# Nanobody substitutions against an RNA-binding S4 domain-containing protein

The target is an RNA-binding S4 domain-containing protein: MSTRIDAWVWSVRLFKTRSAAAEACRAGHVKLNDATVKPAQAVSVGDTVRAWVNHREYVYEVTALVSKRVGAPVARQCYIDHSPPPPSKELLSSIPQRDRGAGRPTKKERRETDRLRGRA

The starting nanobody, numbered sequentially rather than by an antibody scheme: QVQLQESGGGLVQPGGSLRLSCAASGRNLSKYARSWFRQAPGKEREFVAVAVSSRKPPFYADSVQGRFTVSRDDAKNTVYLQMNSLKPEDTAVYYCAISQYLIDSENVDYWGQGTQVTVSA

Predicted complex (target, then binder):
Amino acid sequence: MSTRIDAWVWSVRLFKTRSAAAEACRAGHVKLNDATVKPAQAVSVGDTVRAWVNHREYVYEVTALVSKRVGAPVARQCYIDHSPPPPSKELLSSIPQRDRGAGRPTKKERRETDRLRGRA
Amino acid sequence: QVQLQESGGGLVQPGGSLRLSCAASGRNLSKYARSWFRQAPGKEREFVAVAVSSRKPPFYADSVQGRFTVSRDDAKNTVYLQMNSLKPEDTAVYYCAISQYLIDSENVDYWGQGTQVTVSA
Repeated sequence: MSTRIDAWVWSVRLFKTRSAAAEACRAGHVKLNDATVKPAQAVSVGDTVRAWVNHREYVYEVTALVSKRVGAPVARQCYIDHSPPPPSKELLSSIPQRDRGAGRPTKKERRETDRLRGRA
Repeated sequence: QVQLQESGGGLVQPGGSLRLSCAASGRNLSKYARSWFRQAPGKEREFVAVAVSSRKPPFYADSVQGRFTVSRDDAKNTVYLQMNSLKPEDTAVYYCAISQYLIDSENVDYWGQGTQVTVSA
């Protein structure tokens, strides 16, 4: 009664296919509790899953398992999302590929500042 | 070993309300999903609602969405199911469950004994 990491990340929609998930595990693009994993390695509630997908880091704390691929609303119930914000288009084009901190809140902060200055 | 005790079932008229409780003993369950399933006569046990953790909103089967509310009190090791606008098709034995699996009755770690809910005129 265990769920493989390649199955879990596929089931919660981090990867489009089971084979892509397994391949990502073998390539070191999926980590479980800060360690690289084999595709068959078991995942448990409380584990931290990190995945690098499409130039973005995902950090999911596992809160539940599922035995099959599920729709997005059910998938979101299986984890707590600790992922850093994705980089903006402008930010991505102007910085190195590695170890940067992208800030999604920058656009929201500007709008809130404009409202505080009395702009309608 | 974990022991689960449901209470609060009974007979109610259509449109009425009931509140189920499920107290657990044996160990700390704050990190486990607490869920409700139900089984009507002649049918398979089906998912009703889950309180995954105190940090996540609850999740419901489509058939009860908007009528039922699940909540948990980790200090009392208890999960609740508030059932409003009850219909005859809600008639079933209701089971509380503890599991690492979200909506899968075949992967439940612990089941309660069940409590009967009957909705009839």

All structures and binding effects described here are computed, and none has been measured.

## CDR3 and the target's loops

Problem: How does Gln100Leu, in the nanobody's CDR3, compare with the starting design?

Solution: Predicted affinity decreases. Gln100 donates a hydrogen bond to the backbone of target Val45, rests against Val45 and Leu65, and pairs its own backbone with that of Leu65. The mutant cannot be placed reliably on the target. Leucine is similar in size but has no amide, so the lost side-chain hydrogen bond is a plausible cause.

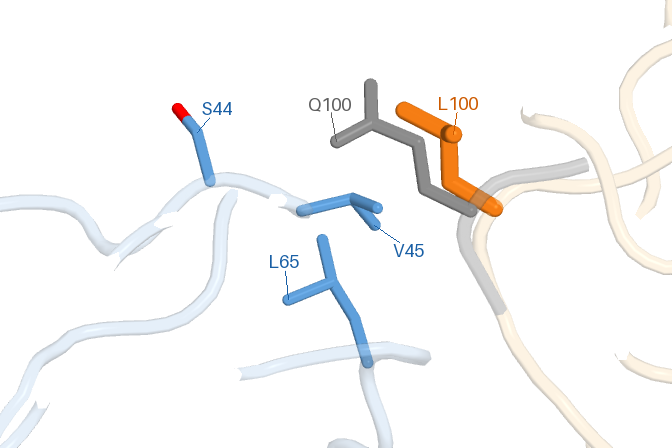
Gln100Leu, with the old side chain in gray, the new one in orange, and target Ser44, Val45 and Leu65 in blue. Here and below, any dashes link polar atoms that lie close in one sampled model; the description keeps to bonds found in a majority of the models.

Problem: What does Gln100Tyr do at the same position?

Solution: It scores below the starting design, and its binding geometry is uncertain. Tyrosine can form hydrogen bonds, but its hydroxyl sits at the end of a rigid ring and probably cannot meet the target's Val45 backbone as glutamine does. Gln100 stays.

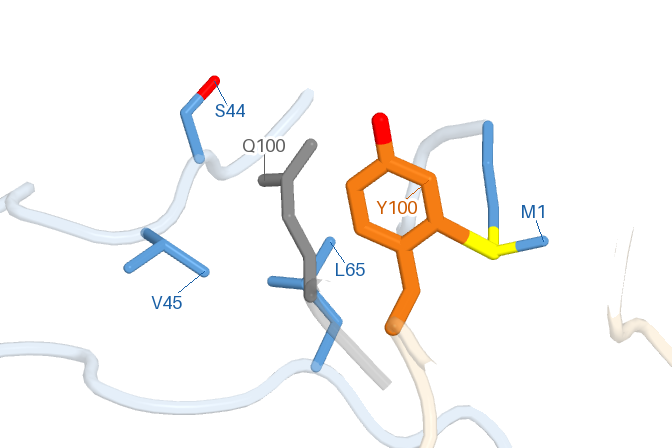
Gln100Tyr beside target Met1, Ser44, Val45 and Leu65.

Problem: Asp104Asn removes a negative charge from CDR3. What follows?

Solution: Computed binding goes down. Asp104 hydrogen-bonds to target Ser67, while the mutant yields no dependable model of the complex. Asparagine has nearly the same shape, which suggests that the charged carboxylate is the better partner for this serine.

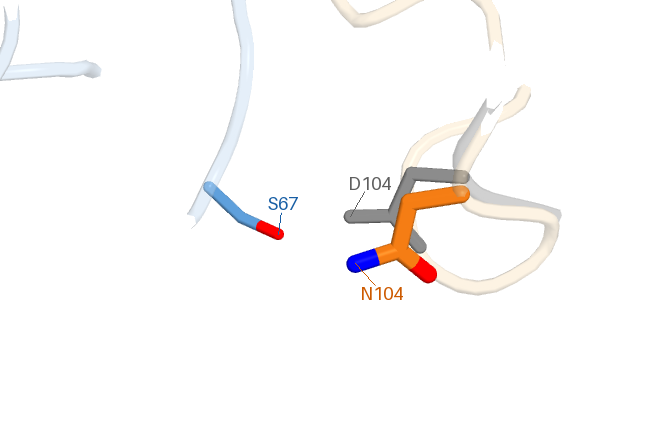
Asp104Asn, overlaid on the earlier design's pose, near target Ser67.

Problem: Tyr101Phe takes the hydroxyl off a CDR3 ring. How does the mutant fare?

Solution: Predicted binding is improved, making this the best design so far. Tyr101 hydrogen-bonds to target Thr3 and lies against Leu65 and Val66. Phe101 gives up that bond, keeps the packing, and also reaches Met1, Ser2 and Ser67. Elsewhere, binder Phe59 loses touch with target Pro73. The ring's broader contact may outweigh these losses in this design. Phe101 is carried forward.

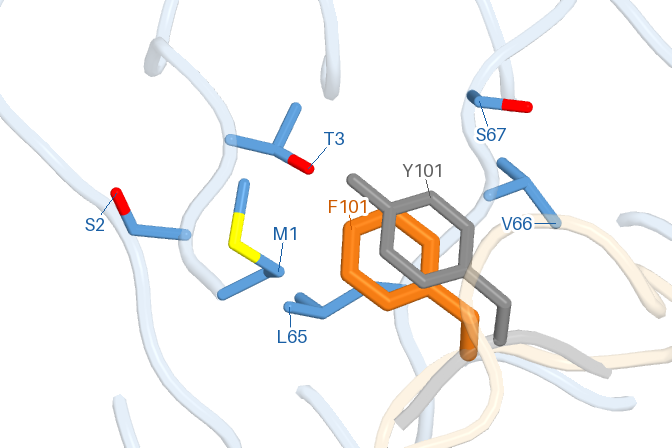
Tyr101Phe, with the old binder overlaid on the new pose, among target Met1 to Thr3 and Leu65 to Ser67.

## CDR2 and the target's strands and helix

Problem: What is the effect of Lys56Gln in CDR2?

Solution: The substitution is predicted to be harmful. Lys56 lies along target Thr63 and Gln77 and hydrogen-bonds to the backbone of Arg76 and Tyr79, near the end of a helix. Backbone carbonyls suit lysine's positive tip. This design may depend on that interaction, though the mutant's placement is too uncertain to show what the shorter, neutral glutamine does.

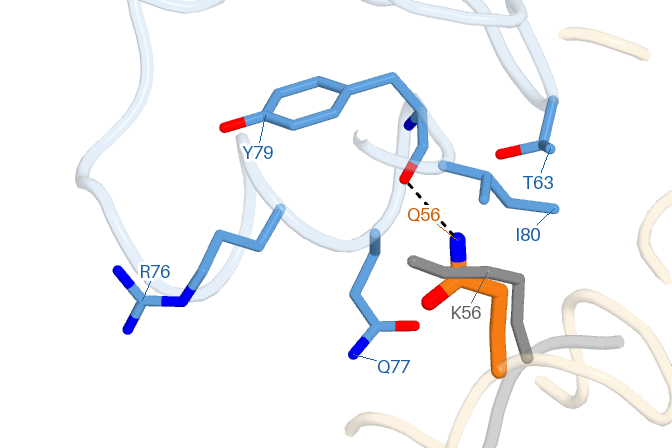
Lys56Gln with target Thr63, Arg76, Gln77, Tyr79 and Ile80.

Problem: Next door, Arg55Tyr introduces an aromatic ring. What happens?

Solution: Predicted affinity decreases sharply. Arg55 forms a salt bridge with target Glu61 and leans on Ile80, both in strands. No trustworthy arrangement emerges for the mutant. Tyrosine could in principle cover an isoleucine, but it has no positive charge to offer the glutamate, which likely accounts for part of the loss.

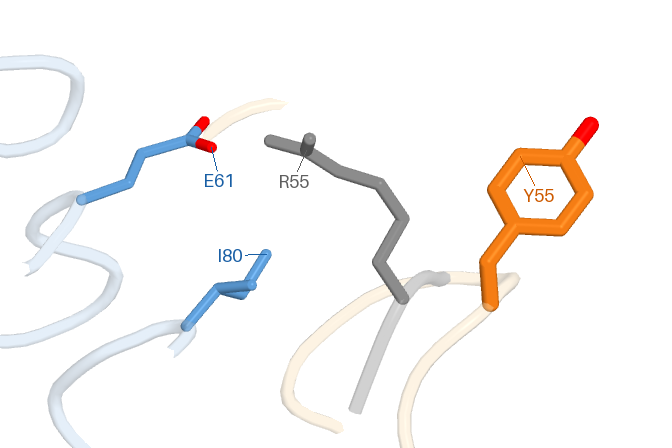
Arg55Tyr, superimposed on the earlier design's pose, with target Glu61 and Ile80.

Problem: How does Arg55Lys, which exchanges one basic residue for another, compare?

Solution: It scores below the best design so far, with no reliable bound structure. Charge alone therefore seems insufficient. Arginine's longer reach and broad guanidinium group may be what let it engage target Glu61 while resting on Ile80.

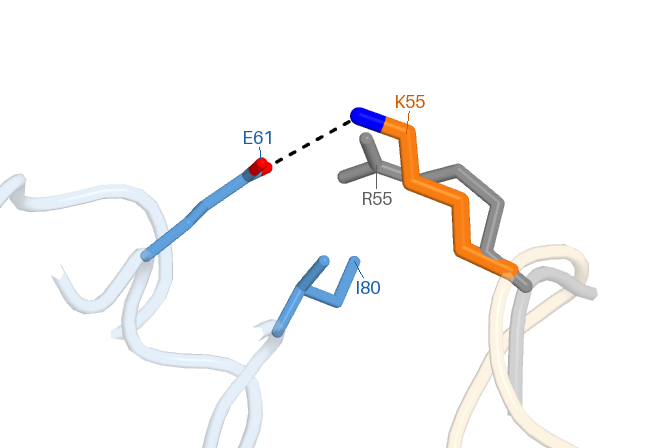
Arg55Lys next to target Glu61 and Ile80.

Problem: Lys56Asp/Ile103Phe alters CDR2 and CDR3 together. What is the result?

Solution: Computed binding goes down steeply. Before the change, Lys56 bonds to the backbone of target Arg76 and Tyr79, and Ile103 only grazes Val74. Aspartate cannot donate hydrogen bonds to carbonyls, and phenylalanine adds bulk near the helix. Either could be responsible, and the mutant's contacts cannot be assigned with confidence.

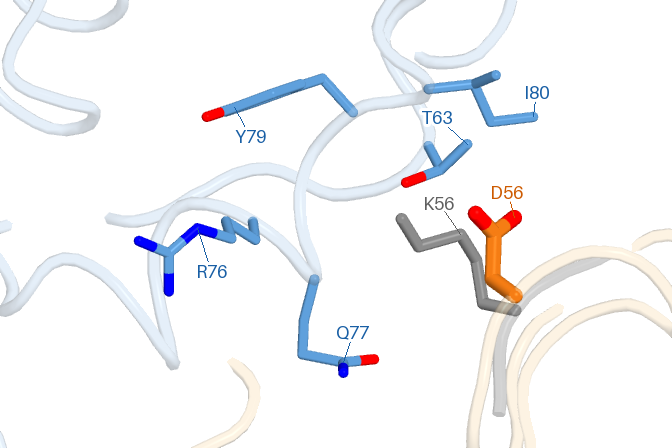
Lys56Asp, laid over the earlier design's pose, with target Thr63, Arg76, Gln77, Tyr79 and Ile80.

## Around target Ala64 and the N-terminus

Problem: Ala33Leu enlarges a side chain in CDR1. How does the design respond?

Solution: Predicted affinity increases greatly. Ala33 makes no lasting contact with the target, whereas Leu33 reaches Ala64, in the same loop that CDR3 engages. The larger hydrophobic side chain probably fills a gap that alanine leaves open. This mutant, carrying Leu33 and Phe101, becomes the best design so far.

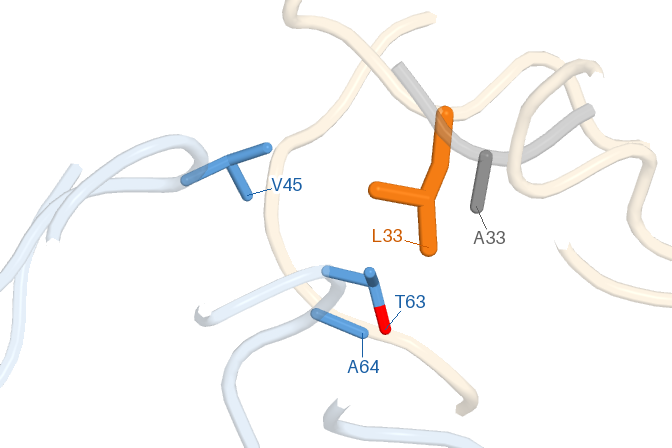
Ala33Leu near target Val45, Thr63 and Ala64.

Problem: What does Asp109Pro do near the end of CDR3?

Solution: Predicted binding is reduced. Asp109 only brushes target Met1, and Pro109 has no persistent partner on the target. So small a contact hardly explains the result. Proline restricts the backbone and may disturb the shape of CDR3.

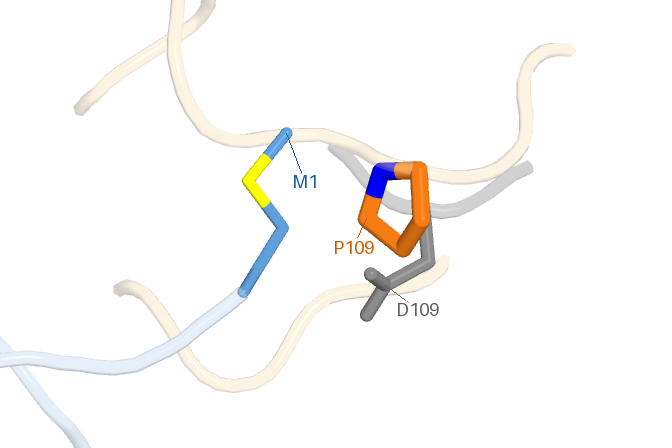
Asp109Pro beside target Met1.

Problem: Phe101Leu trades one hydrophobic CDR3 residue for another. What is the outcome?

Solution: The mutant scores far below the best design so far. In that design, Phe101 spans two target segments, Met1 to Thr3 and Leu65 to Ser67. With leucine, the nanobody has no well-defined position. A smaller, branched side chain presumably cannot bridge the segments as a flat ring does.

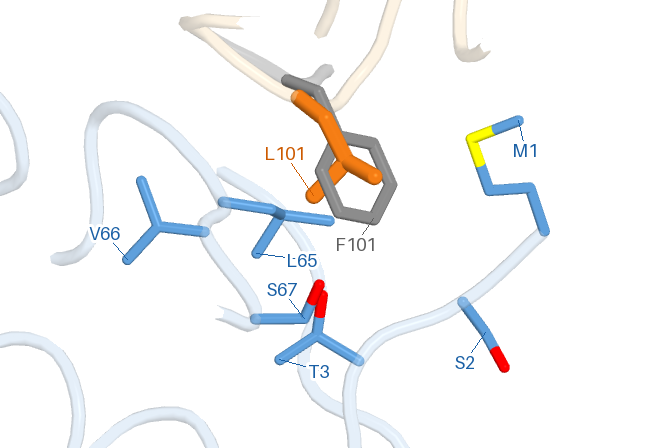
Phe101Leu among target Met1 to Thr3 and Leu65 to Ser67.

Problem: With Leu33 present, what happens when Phe101Tyr restores the original residue?

Solution: Predicted binding is essentially unchanged. Tyr101 packs against less of the target, just Leu65 and Val66, but hydrogen-bonds to both the side chain and backbone of Thr3. Polar bonding appears to offset the lost packing, so phenylalanine's earlier advantage seems to depend on the surrounding sequence. Phe101 is kept.

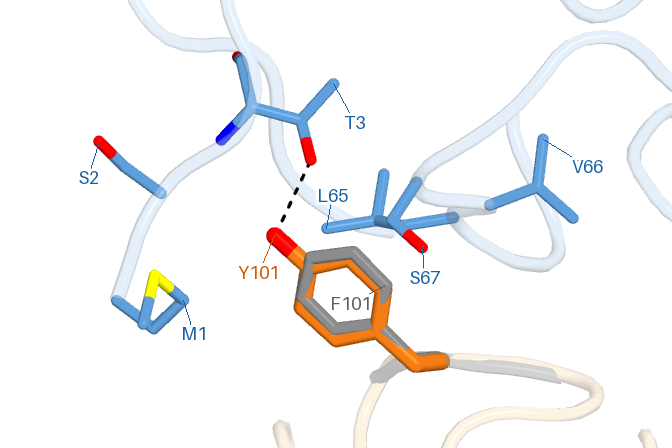
Phe101Tyr with target Met1 to Thr3 and Leu65 to Ser67.

## Across the CDR2 and CDR3 contacts

Problem: How does the CDR2 double mutant Lys56Phe/Pro57Glu perform?

Solution: The pair is predicted to be very harmful, and the bound arrangement becomes uncertain. Phenylalanine cannot reproduce lysine's hydrogen bonds to the backbone of target Arg76 and Tyr79. Pro57 has only glancing contact with target Gln77, but replacing it could loosen CDR2. The two effects cannot be separated here.

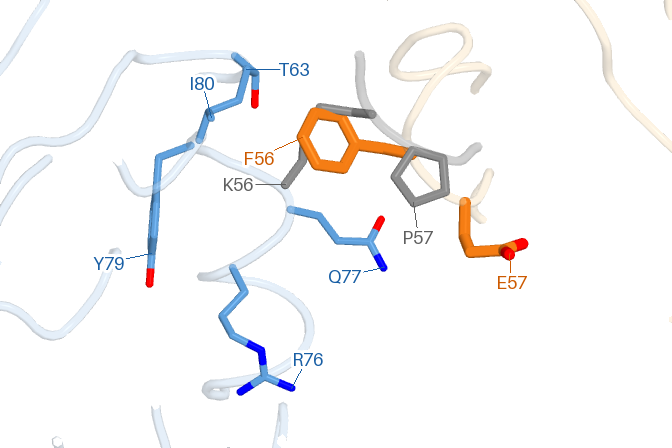
Lys56Phe/Pro57Glu near target Thr63, Arg76, Gln77, Tyr79 and Ile80.

Problem: Phe101Ser puts a small polar residue into CDR3. What does it do?

Solution: Computed binding goes down by a wide margin, leaving no credible model of the complex. Serine has a hydroxyl, like tyrosine, but little surface to lay against target Leu65 and Val66. Taken together, the substitutions at position 101 point to the aromatic ring as the important feature.

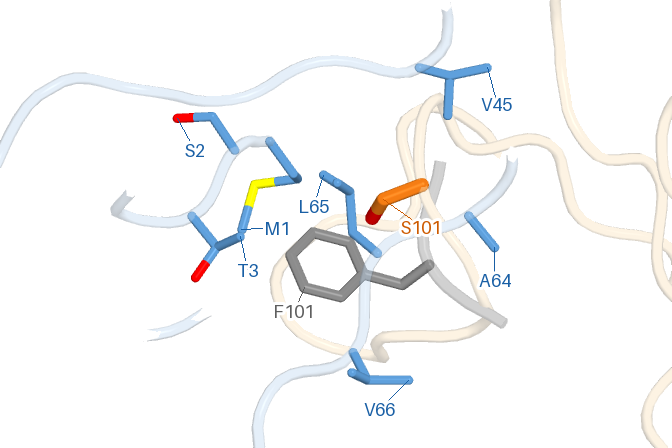
Phe101Ser, overlaid on the earlier design's pose, with target Met1 to Thr3, Val45 and Ala64 to Val66.

Problem: What comes of Ile103Met/Asn107Lys, both in CDR3?

Solution: The combination is predicted to be helpful. Ile103 has no stable target contact at this stage, while Met103 just reaches Val74. Lys107 rests against target Met1, as Asn107 does, and binder Phe101 loses its contact with Ser67. These small shifts do not clearly explain the gain, and neither substitution can be credited alone. Both join the best design so far.

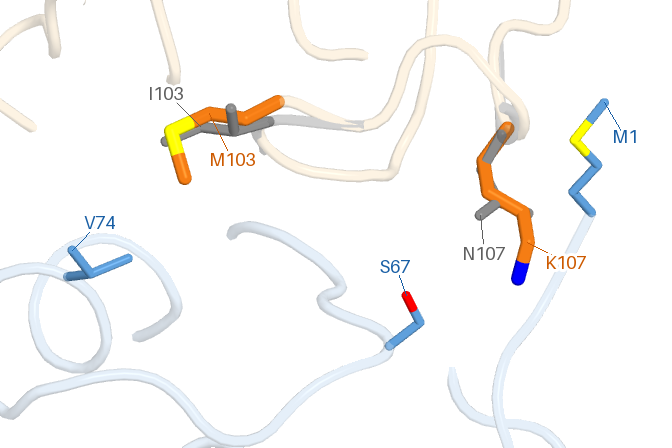
Ile103Met/Asn107Lys with target Met1, Ser67 and Val74.

Problem: How does Ser54Thr/Lys56Gln in CDR2 affect this design?

Solution: It is predicted to be harmless, scoring about the same. Neither serine nor threonine at 54 holds a contact with the target. Gln56 hydrogen-bonds to target Thr63 and the backbone of Gln77 and Tyr79, and sits against Thr63 and Ile80. Meanwhile, binder Gln100 loses its bond to the Val45 backbone.

Glutamine's new bonds may stand in for those of lysine. Lys56Gln alone lowers predicted affinity in the earlier design, so the tolerance here could come from Thr54 or from the substitutions adopted since. Ser54 and Lys56 remain.

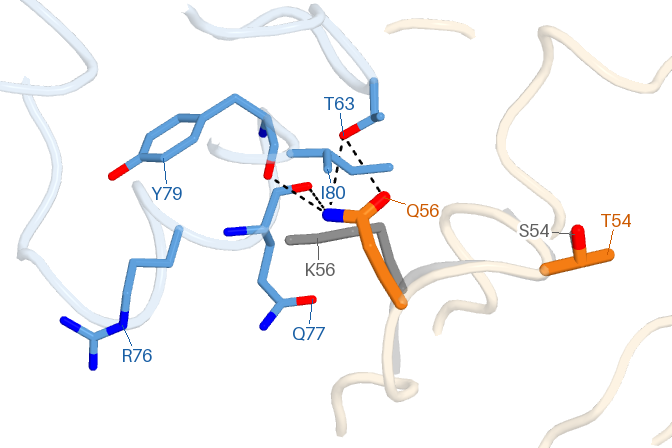
Ser54Thr/Lys56Gln beside target Thr63, Arg76, Gln77, Tyr79 and Ile80.

## The target loop from Thr63 to Leu65

Problem: Leu102Asp places an acidic residue in CDR3. How does it compare?

Solution: Predicted binding is greatly reduced. Leu102 shares a backbone-to-backbone hydrogen bond with target Leu65. Aspartate could in principle keep that bond, yet the mutant cannot be positioned with confidence. A charge in these largely nonpolar surroundings may be costly to bury, or may reshape the loop and spoil the pairing.

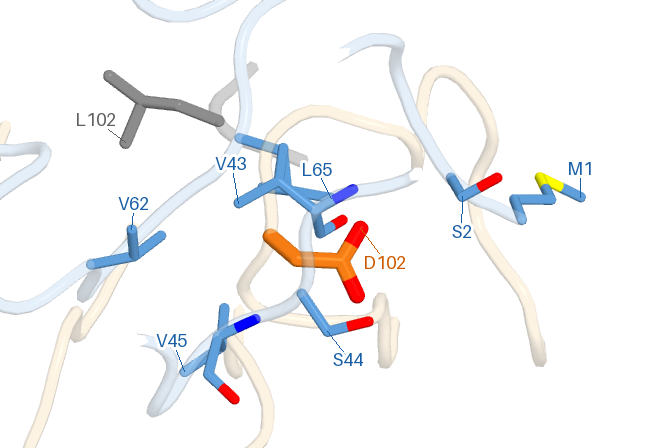
Leu102Asp, superimposed on the earlier design's pose, with target residues including Val43, Val45, Val62 and Leu65.

Problem: What is the effect of Leu33Arg in CDR1?

Solution: Predicted affinity decreases. Arg33 keeps the contact with target Ala64 and adds a hydrogen bond to the Thr63 backbone. Binder Gln100 and Leu102 gain contacts with target Ser44 and Ala64 respectively, and binder Asp109 bonds to the Met1 backbone. These additions do not explain a loss. One possibility is that stripping water from arginine's charge costs more than the new contacts return. Leu33 stays.

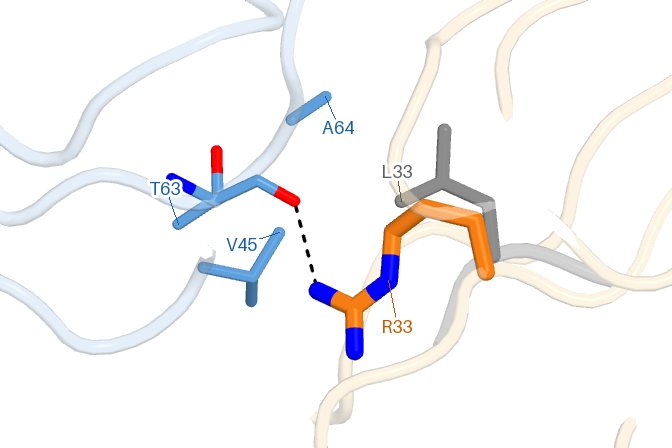
Leu33Arg near target Val45, Thr63 and Ala64.

## The whole interface

The best design overall is Ala33Leu/Tyr101Phe/Ile103Met/Asn107Lys. Its computed binding is far above that of the starting nanobody, and its interface is modelled with confidence.

Its sequence: QVQLQESGGGLVQPGGSLRLSCAASGRNLSKYLRSWFRQAPGKEREFVAVAVSSRKPPFYADSVQGRFTVSRDDAKNTVYLQMNSLKPEDTAVYYCAISQFLMDSEKVDYWGQGTQVTVSA

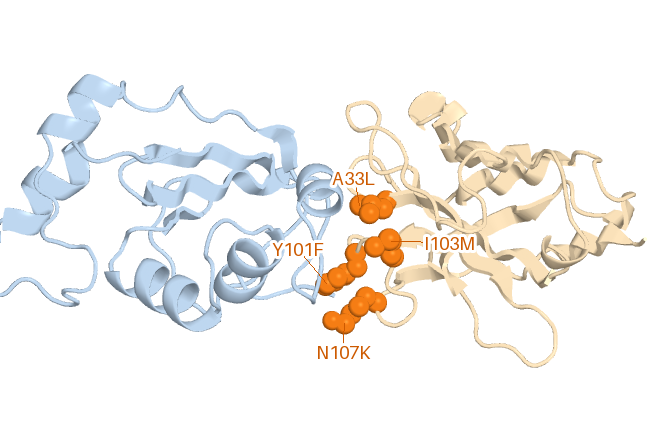
The final complex, with the target in pale blue, the binder in pale orange and the side chains that differ from the start as orange spheres.

The predictions favor a binder that holds the target's Thr63 to Ser67 loop through both nonpolar packing and hydrogen bonds. Leucine at binder position 33, against target Ala64, gives the largest predicted gain. Position 101 needs an aromatic ring, either phenylalanine or tyrosine, between that loop and the target's N-terminus. Gln100 and Leu102 pair with the backbone of target Leu65, while glutamine's amide reaches Val45 and the carboxylate of binder Asp104 meets Ser67. Met103 and Lys107 are favored as a pair.

In CDR2, the predictions prefer arginine at 55, facing target Glu61, and a hydrogen-bond donor at 56 for the target backbone around Tyr79. Lysine is the safer choice there, since glutamine is tolerated in only one setting. Binder Val52 and Phe59 add packing, though no alternatives to them are tested.

The changes to avoid are removing the ring at 101, putting charge at 33 or 102, introducing proline at 109, and replacing the polar side chains at 55, 100 or 104. Even close relatives, such as lysine at 55 or asparagine at 104, reduce predicted binding.